An arginine on the tail of the target, a bacterial helix-turn-helix domain protein, marks a site that also spans a short strand and the end of a helix. The binder was a nanobody, numbered here sequentially along its chain. All structures and binding outcomes came from computation, and none was measured.

Target sequence: MKAARLETSPRLQRVLDYLSDGREHSTLDIVVGASVCAVNSCIAELRANGYHITCRREGDVWLYRLVARAEAA

Starting nanobody: QVQLVQSGGGLVQAGGSLRLSCAASVRVSSIIFNGWYRQAPGKQRELVADILKRGGIFYADSGKGRFTISRDNAKNTVYLQMNRLKPEDTAVYYCHAFRLKSGPQNAWGQGTQVTVSS

Backbone model:
Amino acid sequence: MKAARLETSPRLQRVLDYLSDGREHSTLDIVVGASVCAVNSCIAELRANGYHITCRREGDVWLYRLVARAEAA
Amino acid sequence: QVQLVQSGGGLVQAGGSLRLSCAASVRVSSIIFNGWYRQAPGKQRELVADILKRGGIFYADSGKGRFTISRDNAKNTVYLQMNRLKPEDTAVYYCHAFRLKSGPQNAWGQGTQVTVSS
């Protein structure tokens, strides 16, 4: 899968910055807090850029948390 | 460009403590990830601890409960307090910072040797 590059994607940058508190955030939290529409795509693309984002389900809500990054390039 | 200057490190007896420091040349408020990796001889570099821009903290299992990462925003410095050190903690420790300013920027400190003798 080809993911957008972080360096040229303001939307990916906003999501990464929003998640940098290390807390769990729902899909809706990310839509509002990072001003993005396609959260699932942003998460997938950030993972492809080497960012470790956990996901767990609570009821019908998915919760995302930025935990770590890949080993240094 | 971000420059990182490390201090601390050295030789310590098993059970002892060390505090590593990493001073940044930029405001730490712009740094998304700031933390430490380590690399022992013959091993791959591994993440030890990270502190995130908005306060998130991560510890790798190898140092969990013994290592504490903290940040002094006024001094643009991140600290790693390492307690109850073991010979297995012997490695070169590298400070790393990642920020988003006009795109992603990665920076590494020069590395500092930590040697824990039995």
């Amino acid at each position: 899968m080809k993911a957008a590059r972080l360096e040229t994607s303001p939307r990916l940058q906003r999501v990464l910055d929003y998640l940098s508190d290390g807390r769990e955030h729902s899909t809706l939290d990310i839509v509002v807090g990072a001003s993005v529409c396609a959260v699932n795509s942003c998460i997938a693309e950030l993972r492809a850029n080497g960012y470790h984002i956990t996901c767990r389900r609570e009821g019908d809500v998915w919760l995302y948390r930025l935990v770590a990054r890949a080993e240094a390039a | 460009q971000v420059q990182l200057v490390q201090s601390g490190g050295g030789l310590v007896q098993a059970g002892g403590s060390l505090r590593l420091s990493c001073a940044a040349s930029v405001r730490v408020s712009s740094i998304i990830f700031n933390g430490w990796y380590r690399q022992a001889p013959g091993k791959q570099r591994e993440l030890v601890a990270d502190i995130l821009k908005r306060g998130g903290i991560f510890y790798a299992d190898s140092g969990k409960g013994r290592f504490t990462i903290s940040r002094d925003n006024a001094k643009n410095t991140v600290y790693l307090q390492m307690n109850r050190l073991k010979p297995e903690d012997t490695a070169v420790y590298y400070c790393h910072a990642f920020r988003l300013k006009s795109g992603p920027q990665n920076a590494w400190g020069q590395g500092t040797q930590v040697t824990v003798s039995s």

The nanobody's CDR2 lay along target residues Asp17 to Asp21, CDR1 reached Leu16, Tyr51 and Leu66, and CDR3 met Leu6, Gln13 and that arginine, Arg69. Each candidate was built on and compared with the working design, the best so far.

The first candidate carried Lys53Ser/Arg54Asn in CDR2. Lys53 had formed a salt bridge with target Asp17, while Arg54 had hydrogen-bonded to the backbone of Tyr18 and Ser20 and rested against Asp21. Predicted affinity was lower, and no reliable complex emerged. Removing two positive charges beside two aspartates was a plausible cause.

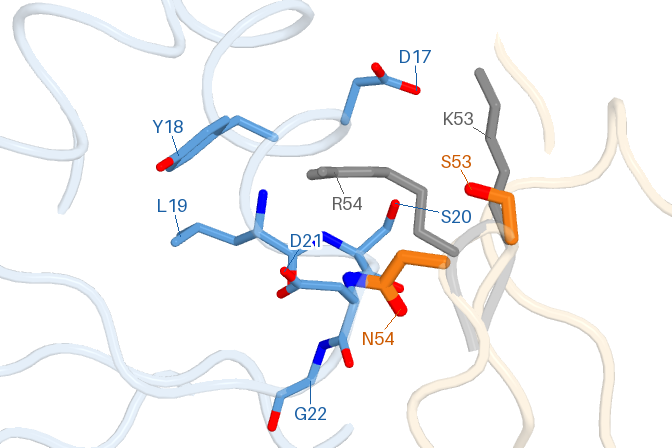
Lys53Ser/Arg54Asn overlaid on the earlier pose near target Asp17 to Gly22, with old side chains gray, new ones orange and target residues blue. Throughout, dashed lines are the polar contacts of just the one model drawn; some don't hold up in repeat predictions, and the text doesn't count them.

Arg54Ser/Pro104Glu replaced the same arginine and a CDR3 proline that had touched target Leu6 and Glu7. This candidate was expected to be a weaker binder, and its placement was uncertain. Serine lacks arginine's reach, and the glutamate may have been repelled by Glu7.

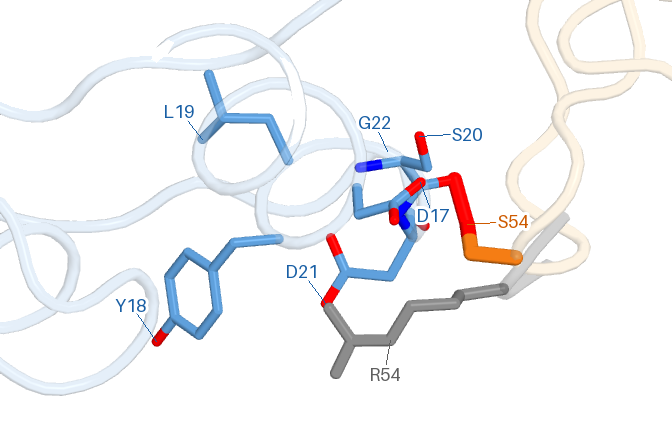
Arg54Ser beside target Asp17 to Gly22.

Arg54Pro/Leu100Ala paired another change at the arginine with shortening of a CDR3 leucine that had rested on target Leu6 and Gln13. The combination was predicted to be damaging and gave no dependable pose. Proline cannot donate a backbone hydrogen bond and alanine buries little surface, so either could have been responsible.

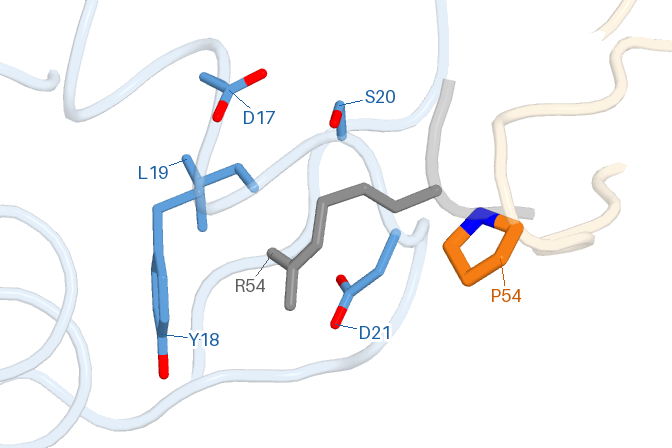
Arg54Pro beside target Asp17 to Asp21.

Gly56Lys added a side chain where CDR2 had made a backbone-to-backbone hydrogen bond with target Asp21. Predicted affinity fell, and the binder could not be placed reliably. The turn probably needed glycine's small size or unusual backbone angles more than another positive charge.

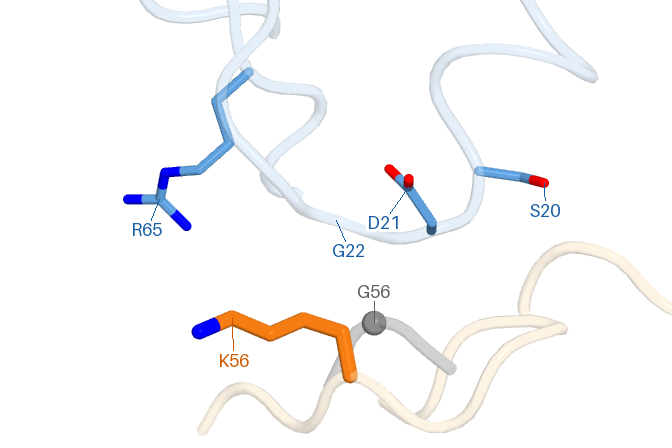
Gly56Lys near target Ser20, Asp21, Gly22 and Arg65.

Asp50Tyr altered a CDR2 residue that had only grazed target Arg69. A weaker binder was predicted, without a trustworthy pose. Tyrosine may have been too bulky, and it removed a negative charge near the arginine.

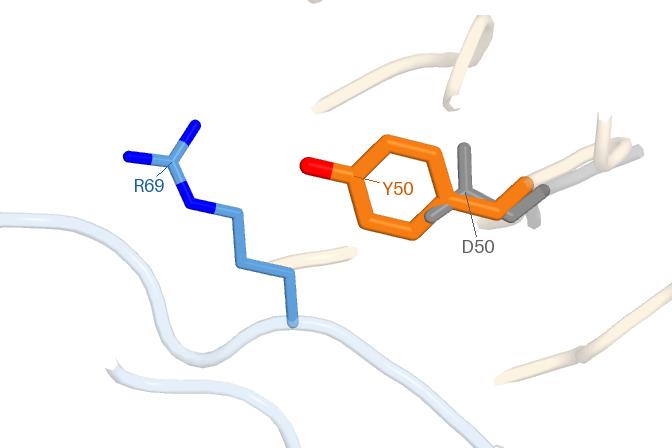
Asp50Tyr next to target Arg69.

In Ile32Met/Lys101Gly, the CDR1 isoleucine had leaned on target Leu16, and the CDR3 lysine had lacked a steady partner. Predicted affinity was much higher, and this became the working design. Met32 reached both Leu16 and Asp17, while Gly101 brushed Glu7 and Gln13. Binder Arg54 gained contacts with Tyr18 and Ser20, Gly56 moved its backbone bond from Asp21 to Ser20, and Pro104 left Leu6. Flexible methionine may have fitted the helix better, or glycine may have relaxed CDR3; neither was tested alone.

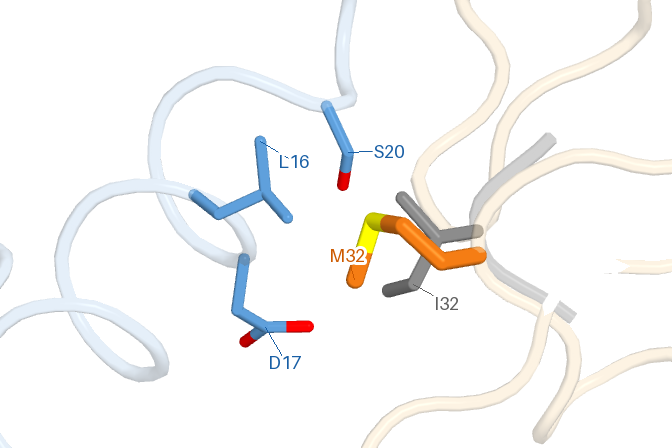
Ile32Met against target Leu16, Asp17 and Ser20.

Gly101Asn then replaced the new glycine, with its light touch on target Glu7 and Gln13. The change was predicted to be damaging. Like the original lysine, asparagine found no lasting contact, suggesting that this position gained more from flexibility than from a polar side chain.

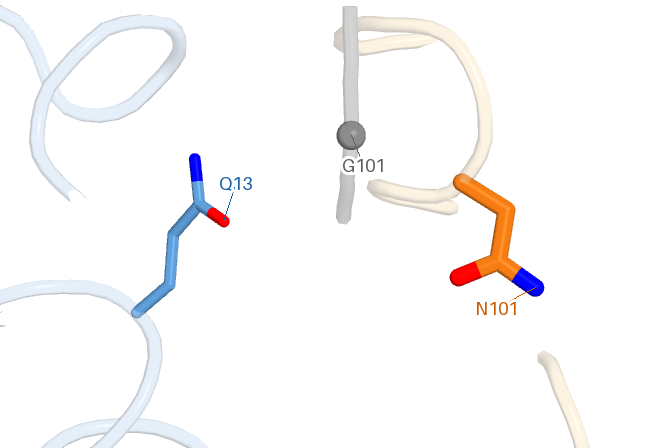
Gly101Asn near target Gln13.

Pro104Gly changed a residue that by now had no consistent target contact. Predicted affinity dropped. Glycine made no contact either, but binder Phe33 lost Leu66 and Leu100 lost Leu6. Binder Phe98 picked up Glu7, and framework Glu46 came close to the like-charged target Glu71. Proline may have helped indirectly by stiffening CDR3.

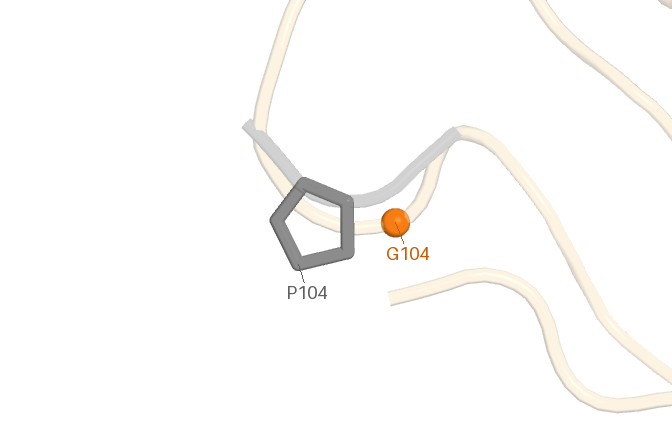
Pro104Gly, with the old binder overlaid on the new pose and no target residue close enough to draw.

Phe33Leu/Gln105His changed a CDR1 ring that had lain against target Tyr51, Leu66 and Arg69, along with a CDR3 glutamine that had no steady contact. This candidate was expected to be a much weaker binder. His105 reached Glu7, but Leu33 lost Leu66, and binder Arg54 and Leu100 also shed contacts. Leucine was perhaps too small to span the patch.

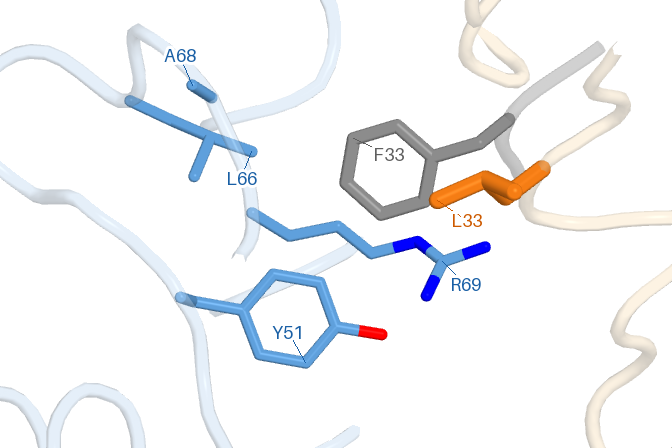
Phe33Leu among target Tyr51, Leu66, Ala68 and Arg69.

Leu52Tyr/Phe58Tyr placed two tyrosines in CDR2. Leu52 had touched target Ser20 and Leu66, and Phe58 had covered Leu66 to Ala68. The pair was predicted to be advantageous and was carried forward. Tyr52 kept the leucine's partners and hydrogen-bonded to the backbone of Val67, while Tyr58 retained only Ala68. A ring at position 52 may have filled the space better, although the two changes were not separated.

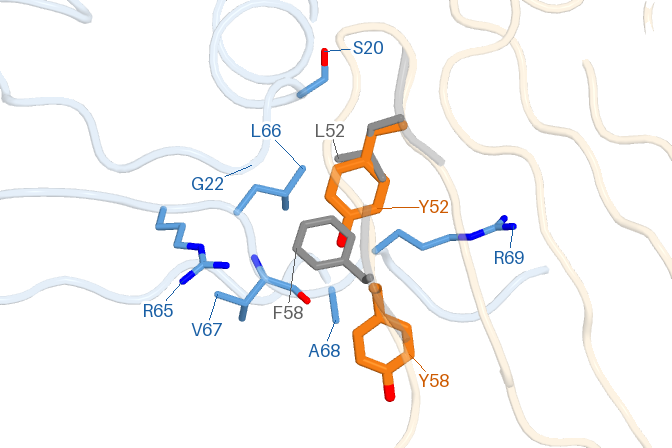
Leu52Tyr/Phe58Tyr along target Ser20, Gly22 and Arg65 to Arg69.

Arg54Glu/Phe98Leu reversed the charge of the arginine, which now also formed a salt bridge with target Asp21, and shrank a CDR3 ring that had rested on Leu6. Predicted affinity was far lower, with no credible pose. Repulsion from Asp17 and Asp21 was a likely contributor. Every replacement of Arg54 had unsettled the complex, though always alongside a second change.

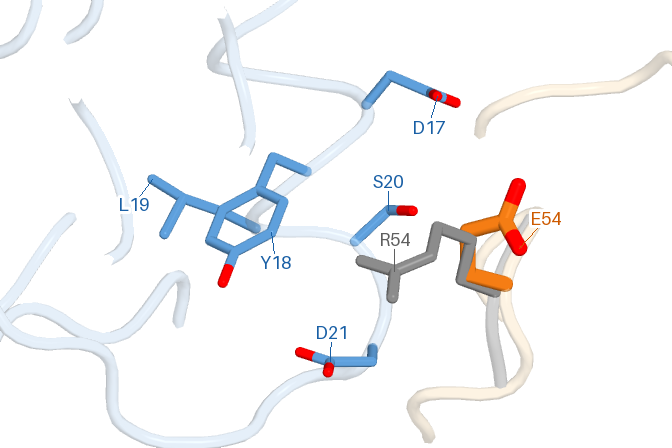
Arg54Glu beside target Asp17 to Asp21.

Tyr52Phe removed the hydroxyl from the ring that had touched target Ser20 and Leu66 and bonded to the Val67 backbone. This was expected to be a stronger binder, and it became the working design. Phe52 nestled against all three residues, and binder Gly56 regained its bond to Asp21, although Met32 lost a contact with Ser20. The hydrogen bond had apparently not repaid the cost of burying a polar group.

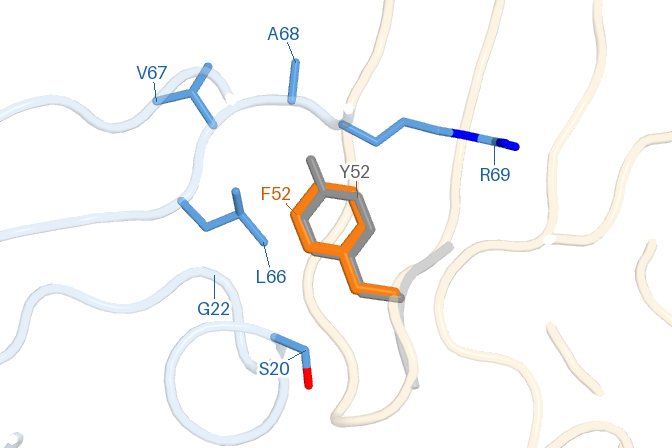
Tyr52Phe near target Ser20, Gly22 and Leu66 to Arg69.

Phe33Tyr/Gln105Leu added a hydroxyl to the ring then contacting target Leu16, Tyr51, Leu66 and Arg69, and replaced a glutamine that had skimmed Glu7. The pair was predicted to be severely damaging. Tyr33 hydrogen-bonded to Tyr51 but lost both leucines, Leu105 settled on Glu7, and binder Phe52 lost Val67. The hydroxyl may have drawn the ring off its hydrophobic seat, though the second change could also have mattered.

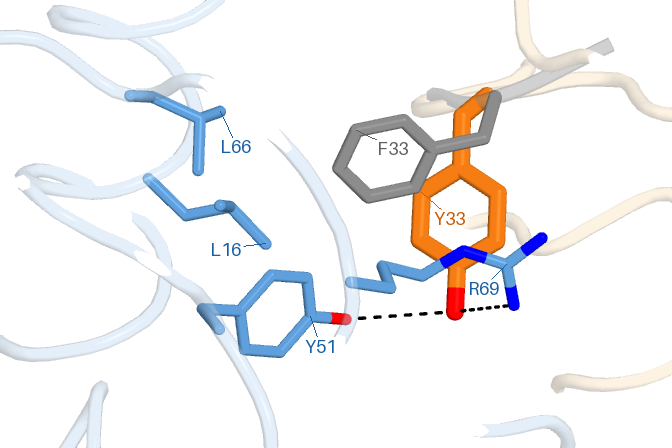
Phe33Tyr among target Leu16, Tyr51, Leu66 and Arg69.

Met32Arg/Gly55Gln changed the methionine lying on target Leu16 and Asp17, and a CDR2 glycine whose backbone had bonded to that of Ser20. Predicted affinity fell sharply, and no convincing pose remained. A charge against Leu16 or a side chain crowding the turn could each explain this.

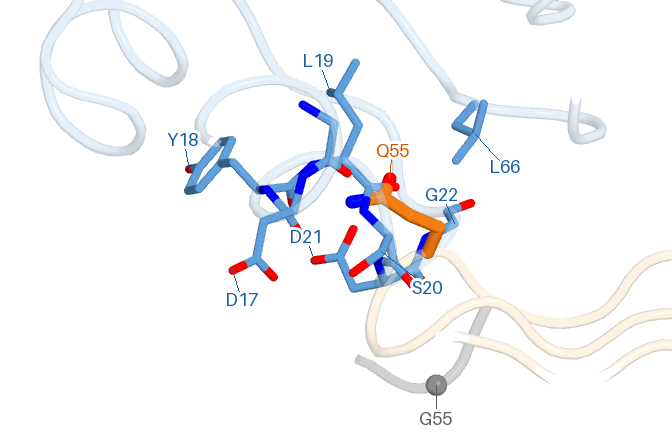
Gly55Gln, with the variant overlaid on the earlier pose near target Leu16 to Gly22 and Leu66.

Leu100Gln put a polar residue of similar size where leucine had met target Leu6 and Gln13. A far weaker binder was expected. Gln100 only brushed Gln13 and Asp17, and binder Phe33 lost Leu16, Tyr51 and Leu66. This single change suggested that Leu100 was a hydrophobic anchor that also kept CDR1 seated.

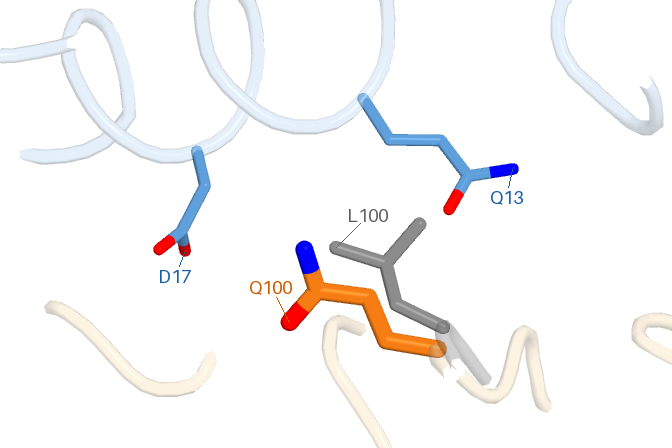
Leu100Gln near target Gln13 and Asp17, with the old binder overlaid on the new pose.

Phe33Val/Leu100Gln combined that change with replacement of the ring spanning target Leu16, Tyr51, Leu66 and Arg69. Again, predicted affinity was much lower. Val33 scarcely reached Tyr51, and Gln100 touched Gln13 but not Leu6. Valine was probably too short, but its share was unclear because Leu100Gln alone had already been very costly.

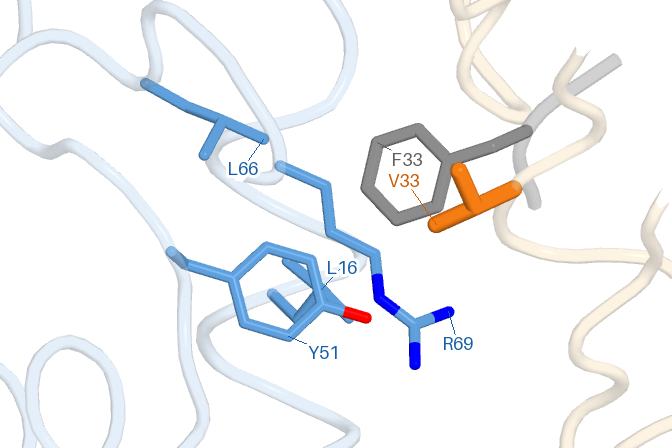
Phe33Val near target Leu16, Tyr51, Leu66 and Arg69.

The best design overall carried Ile32Met/Leu52Phe/Phe58Tyr/Lys101Gly. Its predicted affinity was far higher than that of the starting nanobody, and its interface was modelled with confidence.

Final nanobody: QVQLVQSGGGLVQAGGSLRLSCAASVRVSSIMFNGWYRQAPGKQRELVADIFKRGGIYYADSGKGRFTISRDNAKNTVYLQMNRLKPEDTAVYYCHAFRLGSGPQNAWGQGTQVTVSS

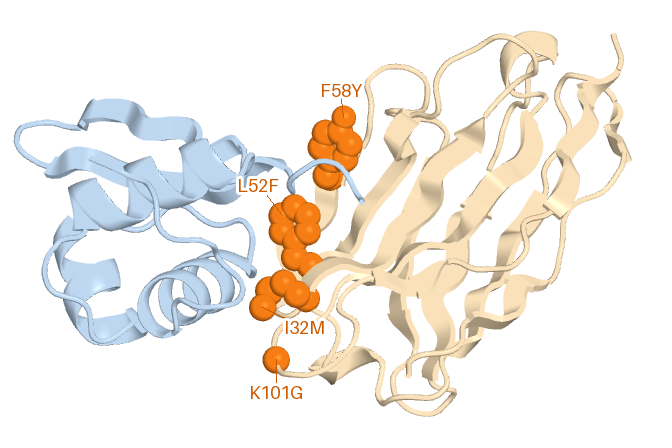
The whole final complex, with the target pale blue, the binder pale orange and side chains that differ from the start as orange spheres.

Against this target, the predictions favored hydrophobic side chains at the core: Phe33 across target Leu16, Tyr51 and Leu66, Phe52 on Ser20, Leu66 and Val67, Leu100 on Leu6, and Met32 on Leu16. They favored complementary charges around it, with binder Lys53 and Arg54 facing Asp17 and Asp21, and Asp50 facing Arg69. Glycines at binder positions 55 and 56 suited backbone pairing with Ser20 and Asp21, while Gly101 and Pro104 seemed to serve the shape of CDR3.

The clearest things to avoid, each shown by a single change, were a polar residue at position 100, a hydroxyl at 52, tyrosine at 50 and lysine at 56. Paired changes also argued against replacing Phe33 or Arg54. At the core, close nonpolar packing was predicted to be worth more than an added hydrogen bond.